Biochemist: The target is the 6-Cys domain of Plasmodium falciparum gametocyte surface protein P45/48: IGYKCNFSNEGVHNLKPDMRERRSIFCTIHSYFIYDKIRLIIPKKSSSPEFKILPEKCFQKVYTDYENRVETDISELGLIEYEIEENDTNPNYNERTITISPFSPKDIEFFCFCDNTEKVISSIEGRSAMVHVRVLKY

The starting antibody Fv is: VH: QVQLVQSGAEVKKPGASVKVSCKASGYNEYFDEIHWVRQAPGQGLEWMGYIQIYRKKTKYNEKFRGKATMTSDTSASTAYMELSSLRSDDTAVYYCARSVILELDLDYWGQGTTVTVSS VL: DIVMTQSPSTLSASVGDRVTITCKASQDIDGYLAWYQQKPGKAPKLLISDATYLESGVPSRFSGSGSGTEFTLTISSLQPDDFATYFCQQADDKPLTFGQGTKLEIK

Computed backbone of the complex, before any changes:
Amino acid sequence: IGYKCNFSNEGVHNLKPDMRERRSIFCTIHSYFIYDKIRLIIPKKSSSPEFKILPEKCFQKVYTDYENRVETDISELGLIEYEIEENDTNPNYNERTITISPFSPKDIEFFCFCDNTEKVISSIEGRSAMVHVRVLKY
Amino acid sequence: QVQLVQSGAEVKKPGASVKVSCKASGYNEYFDEIHWVRQAPGQGLEWMGYIQIYRKKTKYNEKFRGKATMTSDTSASTAYMELSSLRSDDTAVYYCARSVILELDLDYWGQGTTVTVSS
Amino acid sequence: DIVMTQSPSTLSASVGDRVTITCKASQDIDGYLAWYQQKPGKAPKLLISDATYLESGVPSRFSGSGSGTEFTLTISSLQPDDFATYFCQQADDKPLTFGQGTKLEIK
Repeated sequence: IGYKCNFSNEGVHNLKPDMRERRSIFCTIHSYFIYDKIRLIIPKKSSSPEFKILPEKCFQKVYTDYENRVETDISELGLIEYEIEENDTNPNYNERTITISPFSPKDIEFFCFCDNTEKVISSIEGRSAMVHVRVLKY
Repeated sequence: QVQLVQSGAEVKKPGASVKVSCKASGYNEYFDEIHWVRQAPGQGLEWMGYIQIYRKKTKYNEKFRGKATMTSDTSASTAYMELSSLRSDDTAVYYCARSVILELDLDYWGQGTTVTVSS
Repeated sequence: DIVMTQSPSTLSASVGDRVTITCKASQDIDGYLAWYQQKPGKAPKLLISDATYLESGVPSRFSGSGSGTEFTLTISSLQPDDFATYFCQQADDKPLTFGQGTKLEIK
């Protein structure tokens, strides 16, 4: 099954964020099927403030705790099978893809961010978008 | 919409313990943090920590580590806070309050639970 | 820990007055500041998030401003219902920290 977390301006609108100026947007994916494909769409447009992917090498590097943002290589999480693809050829966005087998001996979760809140002067124009992936025990 | 309903007032002797409950409804079990905030009589607000009811992830203000223990019952949608070795200066109103993760505004509050510790 | 300092601690005012409460953070918190109103015997109520965003149902006479380390809550024309204690809270980092409060009293 294919899942998409689209954090471009158009995609953020479709995630139905709190239109009351909340700065956080969430995309949560529960991977349960063989070869689930997860696509992260990240805006390239450098209108101020600039968006960053955190960790820069998501999904190869991820966070296992959304608070303590310590980079962890995805190979360390115990996933049985995965394949990662980066595609930055589209002029409007960058794309990160991971394909996962859900045959895991335990629940695994990880996080990446698309974030433009750094160096934003107390403006609600800044947003932090979180990708949350859970690979459920089969 | 989010609702937080707390257990009733408690009167305790020094050295006892107390467990306050906070039943949540209309919340997001994956993202919402249930915070505990105390207010001593005539005083300001002091953050004690949070728990996520489903994940059971906790974070404590170091000032209250060892004094407060936060637990949850996922099936009852209820967060708990236990205070141990009560002293008279633990007399306060204890609130639970909700935030979404990544946002630390406390937008929904329980009604408060008064804990009185008297000799 | 980020220390939040409110001033004044007590403010006496009359219905119709314009009042300003200030809040200072010990470090740059960008715009991550909340304001709460608390009436006796009641839980705090979130009035303003992100320094300037008025929460649903809050009267338009309330406004917030500031960024970085200095923030203000303004009530443009006091109503009888506004006599309460007001707290600021930094929403930038854990532990969450509050100002000591400003009690707004009727003169």

How does it sit?

Structural biologist: It has no reliable placement on the target. Every structure and binding effect here is computed, not measured. H: and L: mark the heavy and light chains, target residues have no prefix, and numbering is sequential along each chain.

Biochemist: What do H:D107A, L:D30T and L:Y32E do to affinity?

Structural biologist: These CDR-H3 and CDR-L1 residues have no assignable contacts. Predicted affinity stays about the same, and the placement remains uncertain. The start remains the working design.

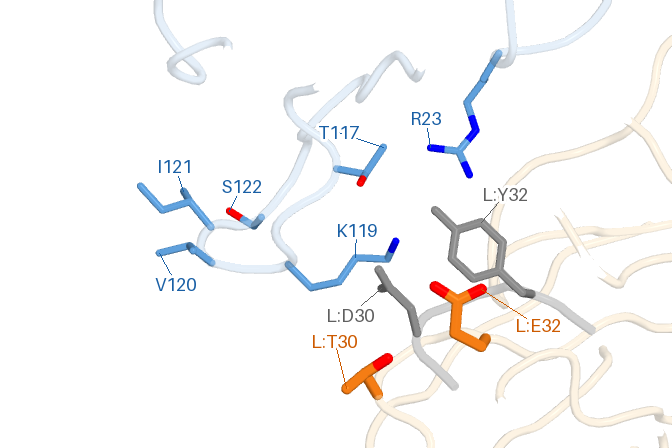
L:Y32E and L:D30T, with old side chains gray, new ones orange, and target residues including Arg23 and Lys119 blue. Throughout, dashed lines are the polar contacts of just the one model drawn; a bond that most other predictions lack is treated as absent in the text.

Biochemist: Do H:F31K, H:E33L and H:R55W favour or disfavour binding?

Structural biologist: The original CDR-H1 and CDR-H2 contacts are likewise unknown. The substitutions favour predicted binding, and this mutant becomes the working design. H:Trp55 lies against Tyr66, Glu109, Phe111 and His132, hydrogen-bonding to Glu109. H:Lys31 meets Phe26, and H:Leu33 grazes Tyr66. A broad indole plausibly suits that aromatic patch, though its contribution isn't isolated.

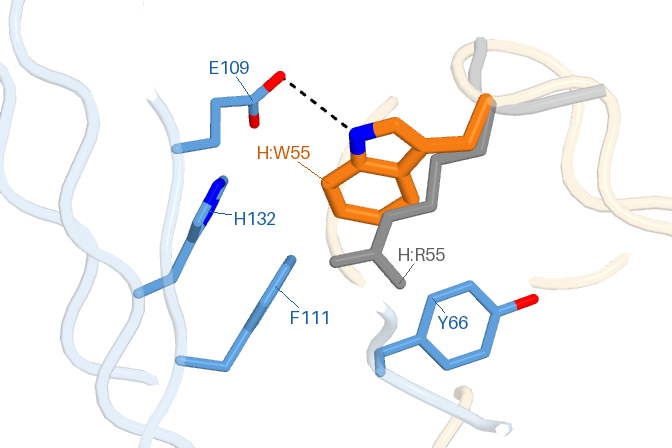
H:R55W by target Tyr66, Glu109, Phe111 and His132, with the old binder overlaid on the new pose.

Biochemist: What's the verdict on H:K31L with L:K94Q?

Structural biologist: H:Lys31 rests on Phe26, while L:Lys94 in CDR-L3 brushes Glu67. The prediction is strongly unfavourable, with no dependable pose. Losing two positive charges near acidic residues may hurt, but those modest contacts hardly explain it.

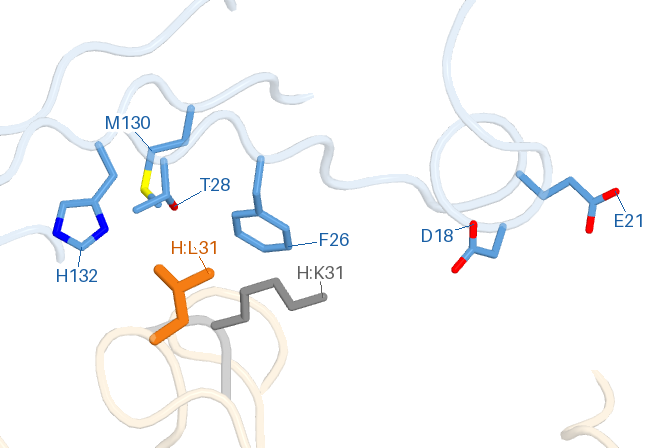
H:K31L with target residues including Glu21 and Phe26.

Biochemist: Do H:W55I and L:T52N sacrifice binding strength?

Structural biologist: H:Trp55 covers the aromatic patch, and L:Thr52 in CDR-L2 just reaches Ser122. Yes, predicted strength falls sharply, and the placement becomes unclear. Isoleucine lacks the indole's flat face and hydrogen-bond donor, which probably matters.

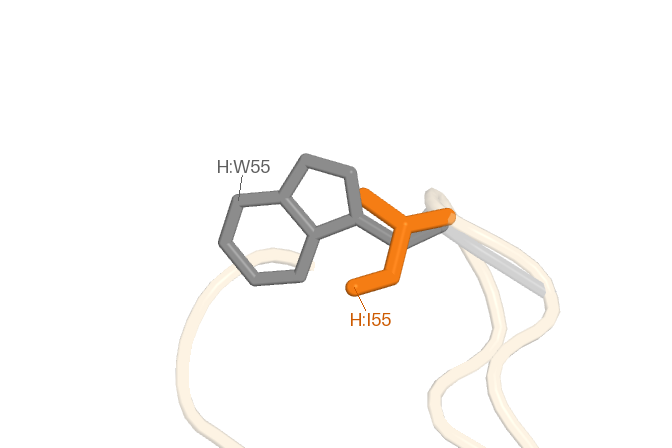
H:W55I, with the old binder overlaid on the new pose and no target residue near enough to draw.

Biochemist: Do H:K31F and H:W55R improve or worsen binding?

Structural biologist: They restore the starting residues at the Phe26 contact and the aromatic patch. Modelled binding worsens greatly, without a settled pose. So H:Leu33 alone cannot sustain the earlier gain.

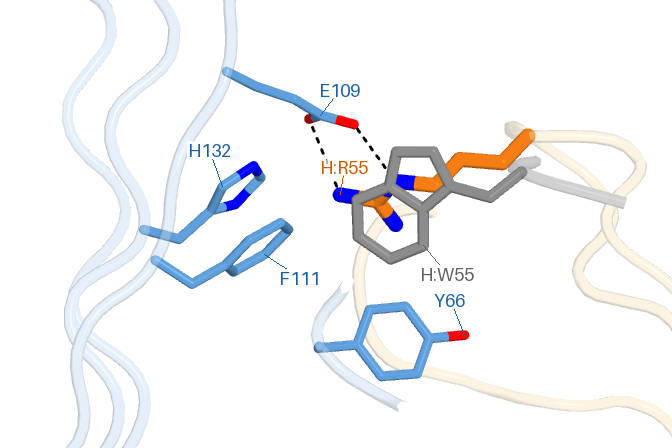
H:W55R with target Tyr66, Glu109, Phe111 and His132.

Biochemist: What happens to affinity with H:Y30S and H:K57R?

Structural biologist: H:Tyr30 contacts His30, His132 and Arg134, hydrogen-bonding to the last. H:Lys57 touches Tyr66 and salt-bridges Asp65. Expected affinity drops steeply, and no pose is trustworthy. Arginine keeps the charge, so I suspect the lost ring, although arginine's bulkier tip could contribute.

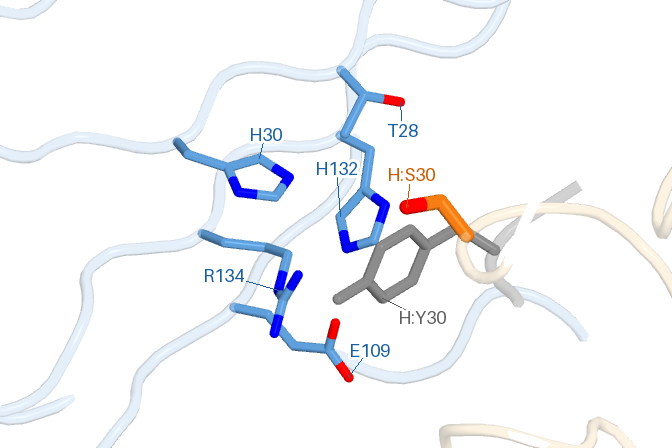
H:Y30S with target residues including His30, His132 and Arg134.

Biochemist: Does H:K31F with L:S49Y favour binding?

Structural biologist: H:Lys31 touches Phe26, and framework residue L:Ser49 hydrogen-bonds to Arg22 and Arg23. Predicted binding barely changes, so neither is kept. In a shifted pose, H:Phe31 reaches Phe26, Phe111, Met130 and His132, while L:Tyr49 leans on Arg22. Added packing may offset lost hydrogen bonds.

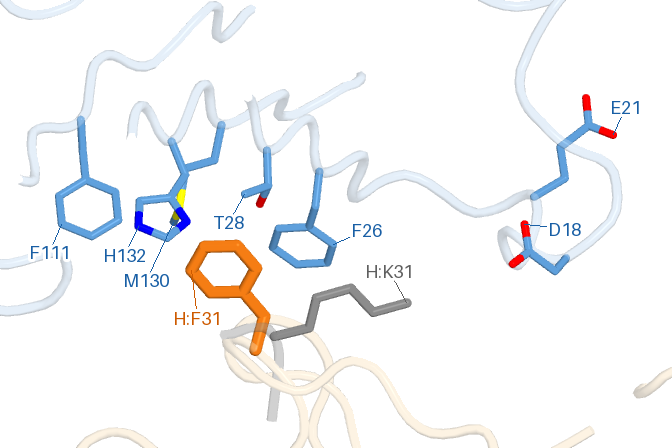
H:K31F with target residues including Phe26, Phe111, Met130 and His132.

Biochemist: Your verdict on H:D32H and H:E103G?

Structural biologist: H:Asp32 has no consistent partner. H:Glu103, in CDR-H3, salt-bridges Arg22 and Arg23 and hydrogen-bonds to Ser24 and the Arg23–Ser24 backbone. The prediction is about neutral, and the working design stands. Glycine loses those contacts, but H:His32 hydrogen-bonds to Glu21, perhaps compensating.

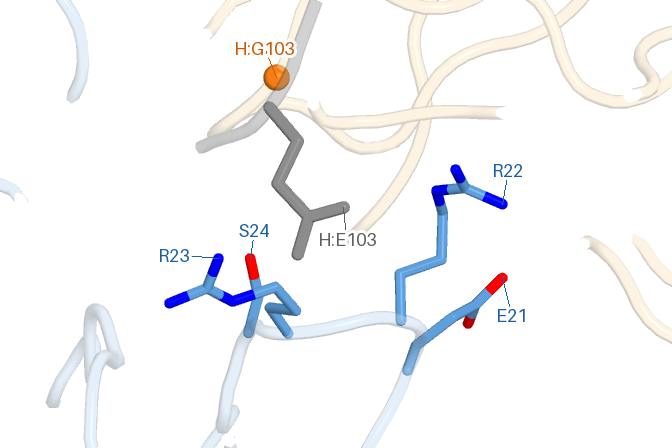
H:E103G with target Glu21, Arg22, Arg23 and Ser24.

Biochemist: Do H:T58N, H:R98N and H:E103I cost binding strength?

Structural biologist: H:Thr58 makes no lasting contact, H:Arg98 pairs with Glu21, and H:Glu103 with Arg22 and Arg23. Yes, computed strength declines, and the pose becomes uncertain. Removing both charged CDR-H3 partners is a plausible cause.

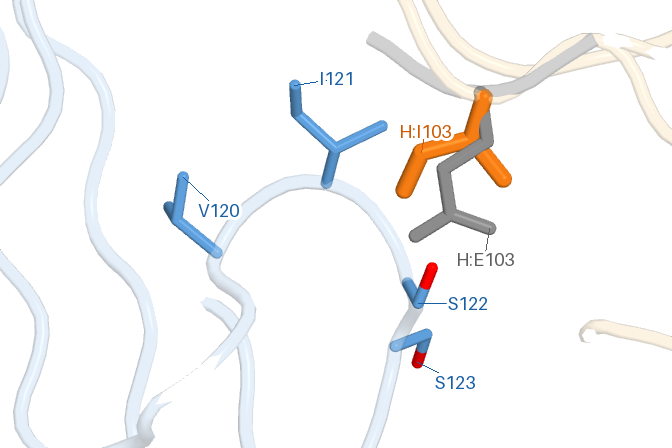
H:E103I with target Val120 through Ser123, the old binder overlaid on the new pose.

Biochemist: Is binding better or worse with H:I101W, H:E103H and L:E55Q?

Structural biologist: H:Ile101 nestles against Phe26, Tyr66 and Met130, and both glutamates pair with Arg22. It is predicted to be far worse, with no clear placement. Tryptophan may crowd that site while Arg22 loses two acidic partners.

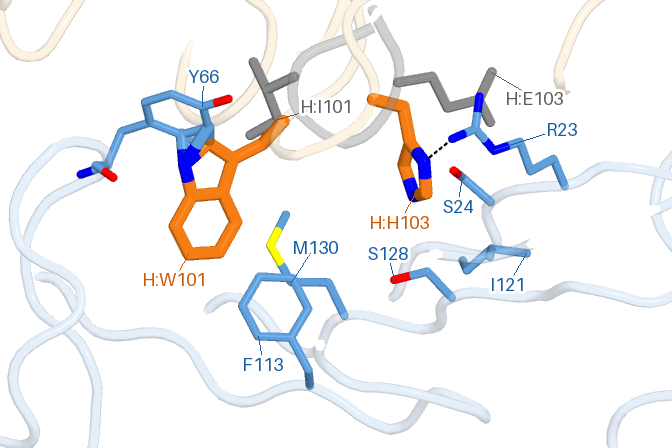
H:E103H and H:I101W with target residues including Arg23, Tyr66 and Met130.

Biochemist: How do H:Q52N, H:W55R and H:V100Y affect affinity?

Structural biologist: H:Gln52 touches Tyr66, H:Trp55 the aromatic patch, and H:Val100 both Glu21 and Phe26. Predicted affinity is greatly reduced, leaving no credible pose. Either losing the indole or enlarging H:100 could be responsible.

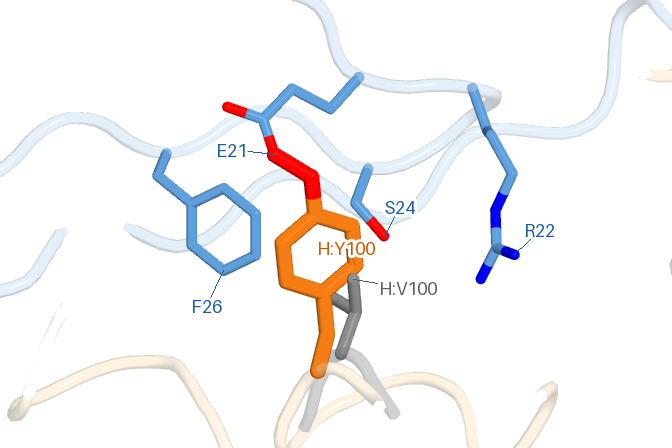
H:V100Y with target Glu21, Arg22, Ser24 and Phe26.

Biochemist: Do H:V100N and L:G31D favour or disfavour binding?

Structural biologist: H:Val100 sits against Glu21 and Phe26, while L:Gly31 has no regular partner. The pair favours modelled binding and joins the working design. H:Asn100 keeps both contacts, and L:Asp31 salt-bridges Arg23, which loses its bridges to H:Glu103 and H:Asp105. A small amide beside Glu21 and an acid beside Arg23 could each help.

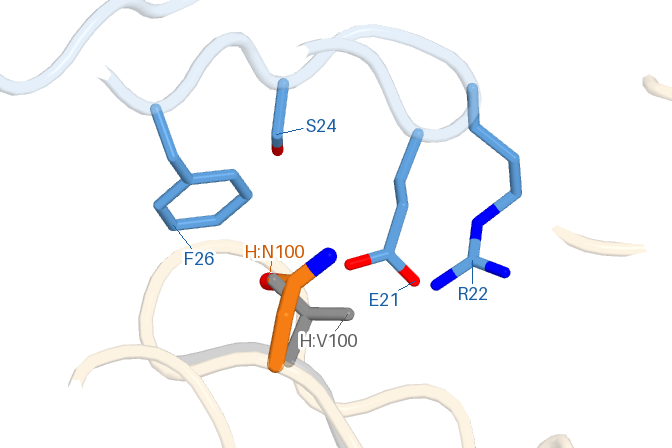
H:V100N with target Glu21, Arg22, Ser24 and Phe26.

Biochemist: What's the verdict on H:Y30F, H:Q52N and L:D92L?

Structural biologist: H:Tyr30 meets His30, His132 and Arg134, H:Gln52 meets Tyr66, and L:Asp92 has no stable contact. Predicted binding is essentially unchanged, so none is kept. H:Phe30 retains the packing without the hydrogen bond, suggesting the hydroxyl is dispensable. H:Asn52 only skims Tyr66, and L:Leu92 stays unengaged.

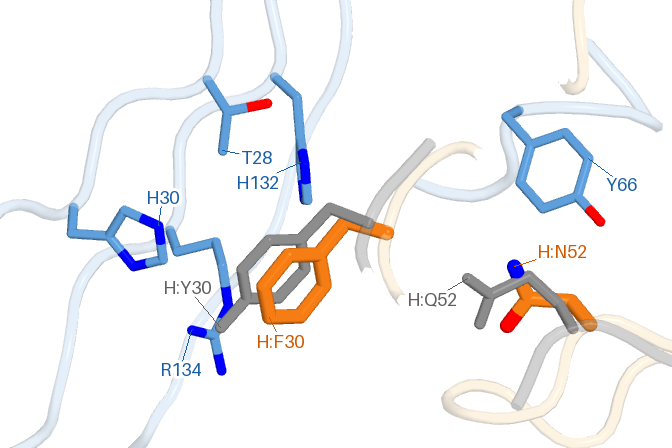
H:Y30F and H:Q52N with target residues including His30, Tyr66 and Arg134.

Biochemist: Do H:Q52F, H:N100Y and L:K94R sacrifice strength?

Structural biologist: H:Gln52 contacts Tyr66, H:Asn100 contacts Glu21 and Phe26, and L:Lys94 now salt-bridges Glu67. Yes, much predicted strength is lost, along with a reliable pose. Both mutants with tyrosine at H:100 fare badly, suggesting limited room, though neither isolates it.

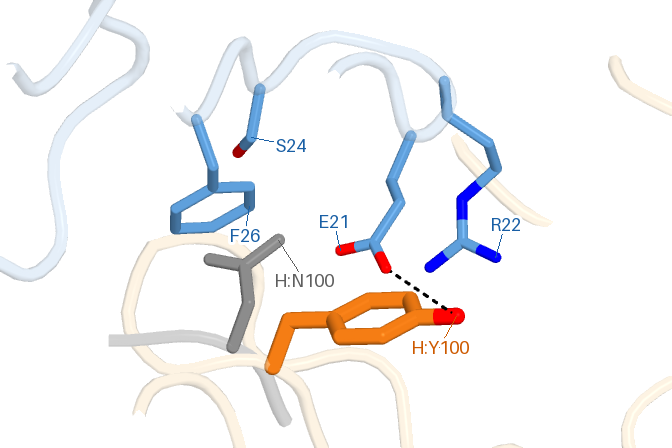
H:N100Y with target Glu21, Arg22, Ser24 and Phe26.

Biochemist: Do H:E29P, H:Y30F and H:D105Y improve or worsen binding?

Structural biologist: H:Glu29 lacks a steady partner, H:Tyr30 lies against His30, His132 and Arg134, and H:Asp105 grazes Arg22. They improve predicted binding and enter the working design. H:Tyr105 packs against Arg22, where a ring could suit the flat guanidinium, and H:Phe30 keeps the same neighbours. H:Pro29 makes no persistent contact but might stiffen CDR-H1. Their contributions can't be separated.

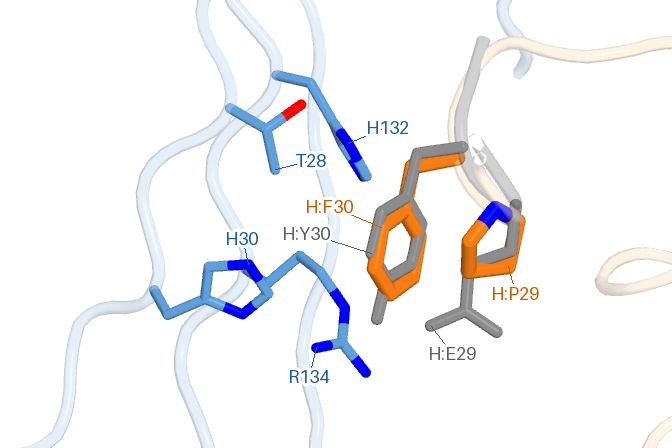
H:Y30F and H:E29P with target Thr28, His30, His132 and Arg134.

Biochemist: What do H:F30Y and H:W55F do to affinity?

Structural biologist: H:Phe30 touches the two histidines and Arg134, while H:Trp55 spans the aromatic patch and bonds to Glu109. Expected affinity falls. H:Tyr30 regains its Arg134 hydrogen bond, and H:Phe55 keeps the aromatic neighbours but loses Glu109. Since either ring seemed acceptable at H:30, the missing indole is the likelier cause.

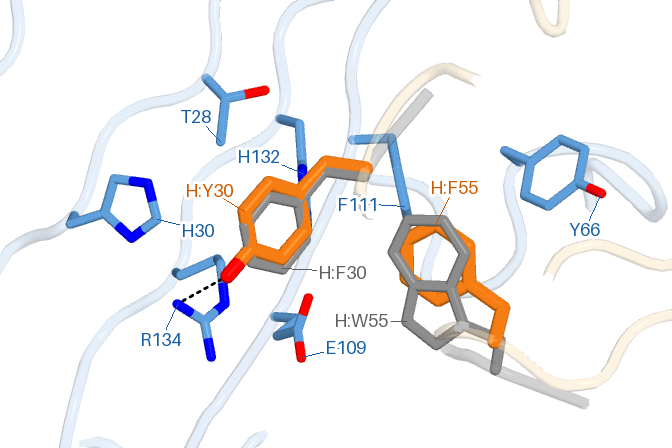
H:F30Y and H:W55F with target residues including Tyr66, Glu109 and Arg134.

Biochemist: Do H:F30Y, H:Y105D and L:Y53R favour or disfavour binding?

Structural biologist: H:Phe30 occupies the histidine site, while H:Tyr105 and L:Tyr53 both rest on Arg22. The substitutions strongly disfavour predicted binding. H:Asp105 salt-bridges Arg22, but L:Arg53 puts a positive charge beside it. H:Tyr30 bonds to Arg134 yet loses His132, and H:Trp55 leaves Tyr66 and Phe111. Repulsion may help unsettle the interface.

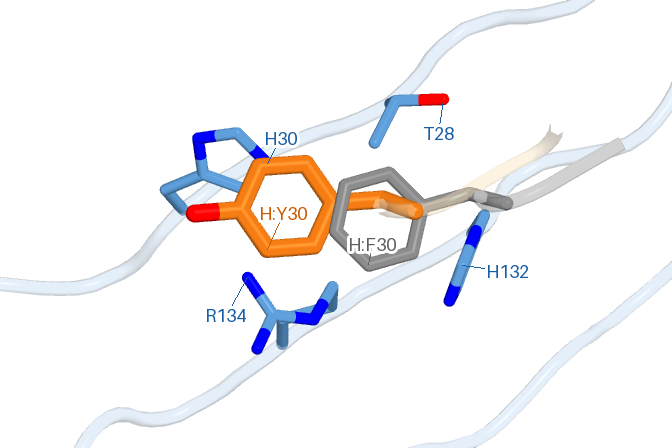
H:F30Y with target Thr28, His30, His132 and Arg134.

Biochemist: Which design is best overall?

Structural biologist: The one carrying H:E29P, H:Y30F, H:F31K, H:E33L, H:R55W, H:V100N, H:D105Y and L:G31D. It is predicted to bind far better than the start, with moderate confidence in its interface: VH: QVQLVQSGAEVKKPGASVKVSCKASGYNPFKDLIHWVRQAPGQGLEWMGYIQIYWKKTKYNEKFRGKATMTSDTSASTAYMELSSLRSDDTAVYYCARSNILELYLDYWGQGTTVTVSS VL: DIVMTQSPSTLSASVGDRVTITCKASQDIDDYLAWYQQKPGKAPKLLISDATYLESGVPSRFSGSGSGTEFTLTISSLQPDDFATYFCQQADDKPLTFGQGTKLEIK

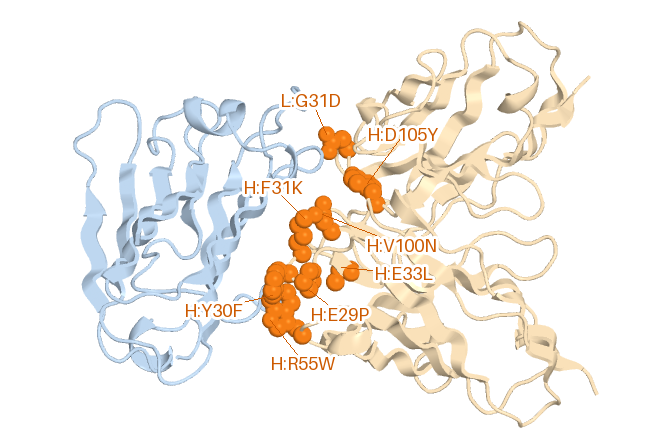
The final complex, with the target pale blue, the binder pale orange and substituted side chains as orange spheres.

Biochemist: So what does this target want from a binder?

Structural biologist: The predictions favour tryptophan at H:55, covering Tyr66, Phe111 and His132 while bonding to Glu109, and an aromatic ring at H:30 against His30, His132 and Arg134. They favour compact asparagine at H:100 beside Glu21, with H:Ile101 against Tyr66 and Met130.

Around Arg22 and Arg23 they favour acids and tyrosines, including L:Asp31, L:Glu55, H:Glu103, H:Tyr105 and L:Tyr53, although one mutant tolerates losing H:Glu103. Positive side chains at H:31, H:57, H:98 and L:94 complement the acidic Glu21, Asp65 and Glu67.

They argue against replacing H:Trp55, removing the H:30 ring, putting bulky aromatics at H:100 or H:101, and adding positive charge beside Arg22. Every mutant combines substitutions, so each single-position preference remains an inference.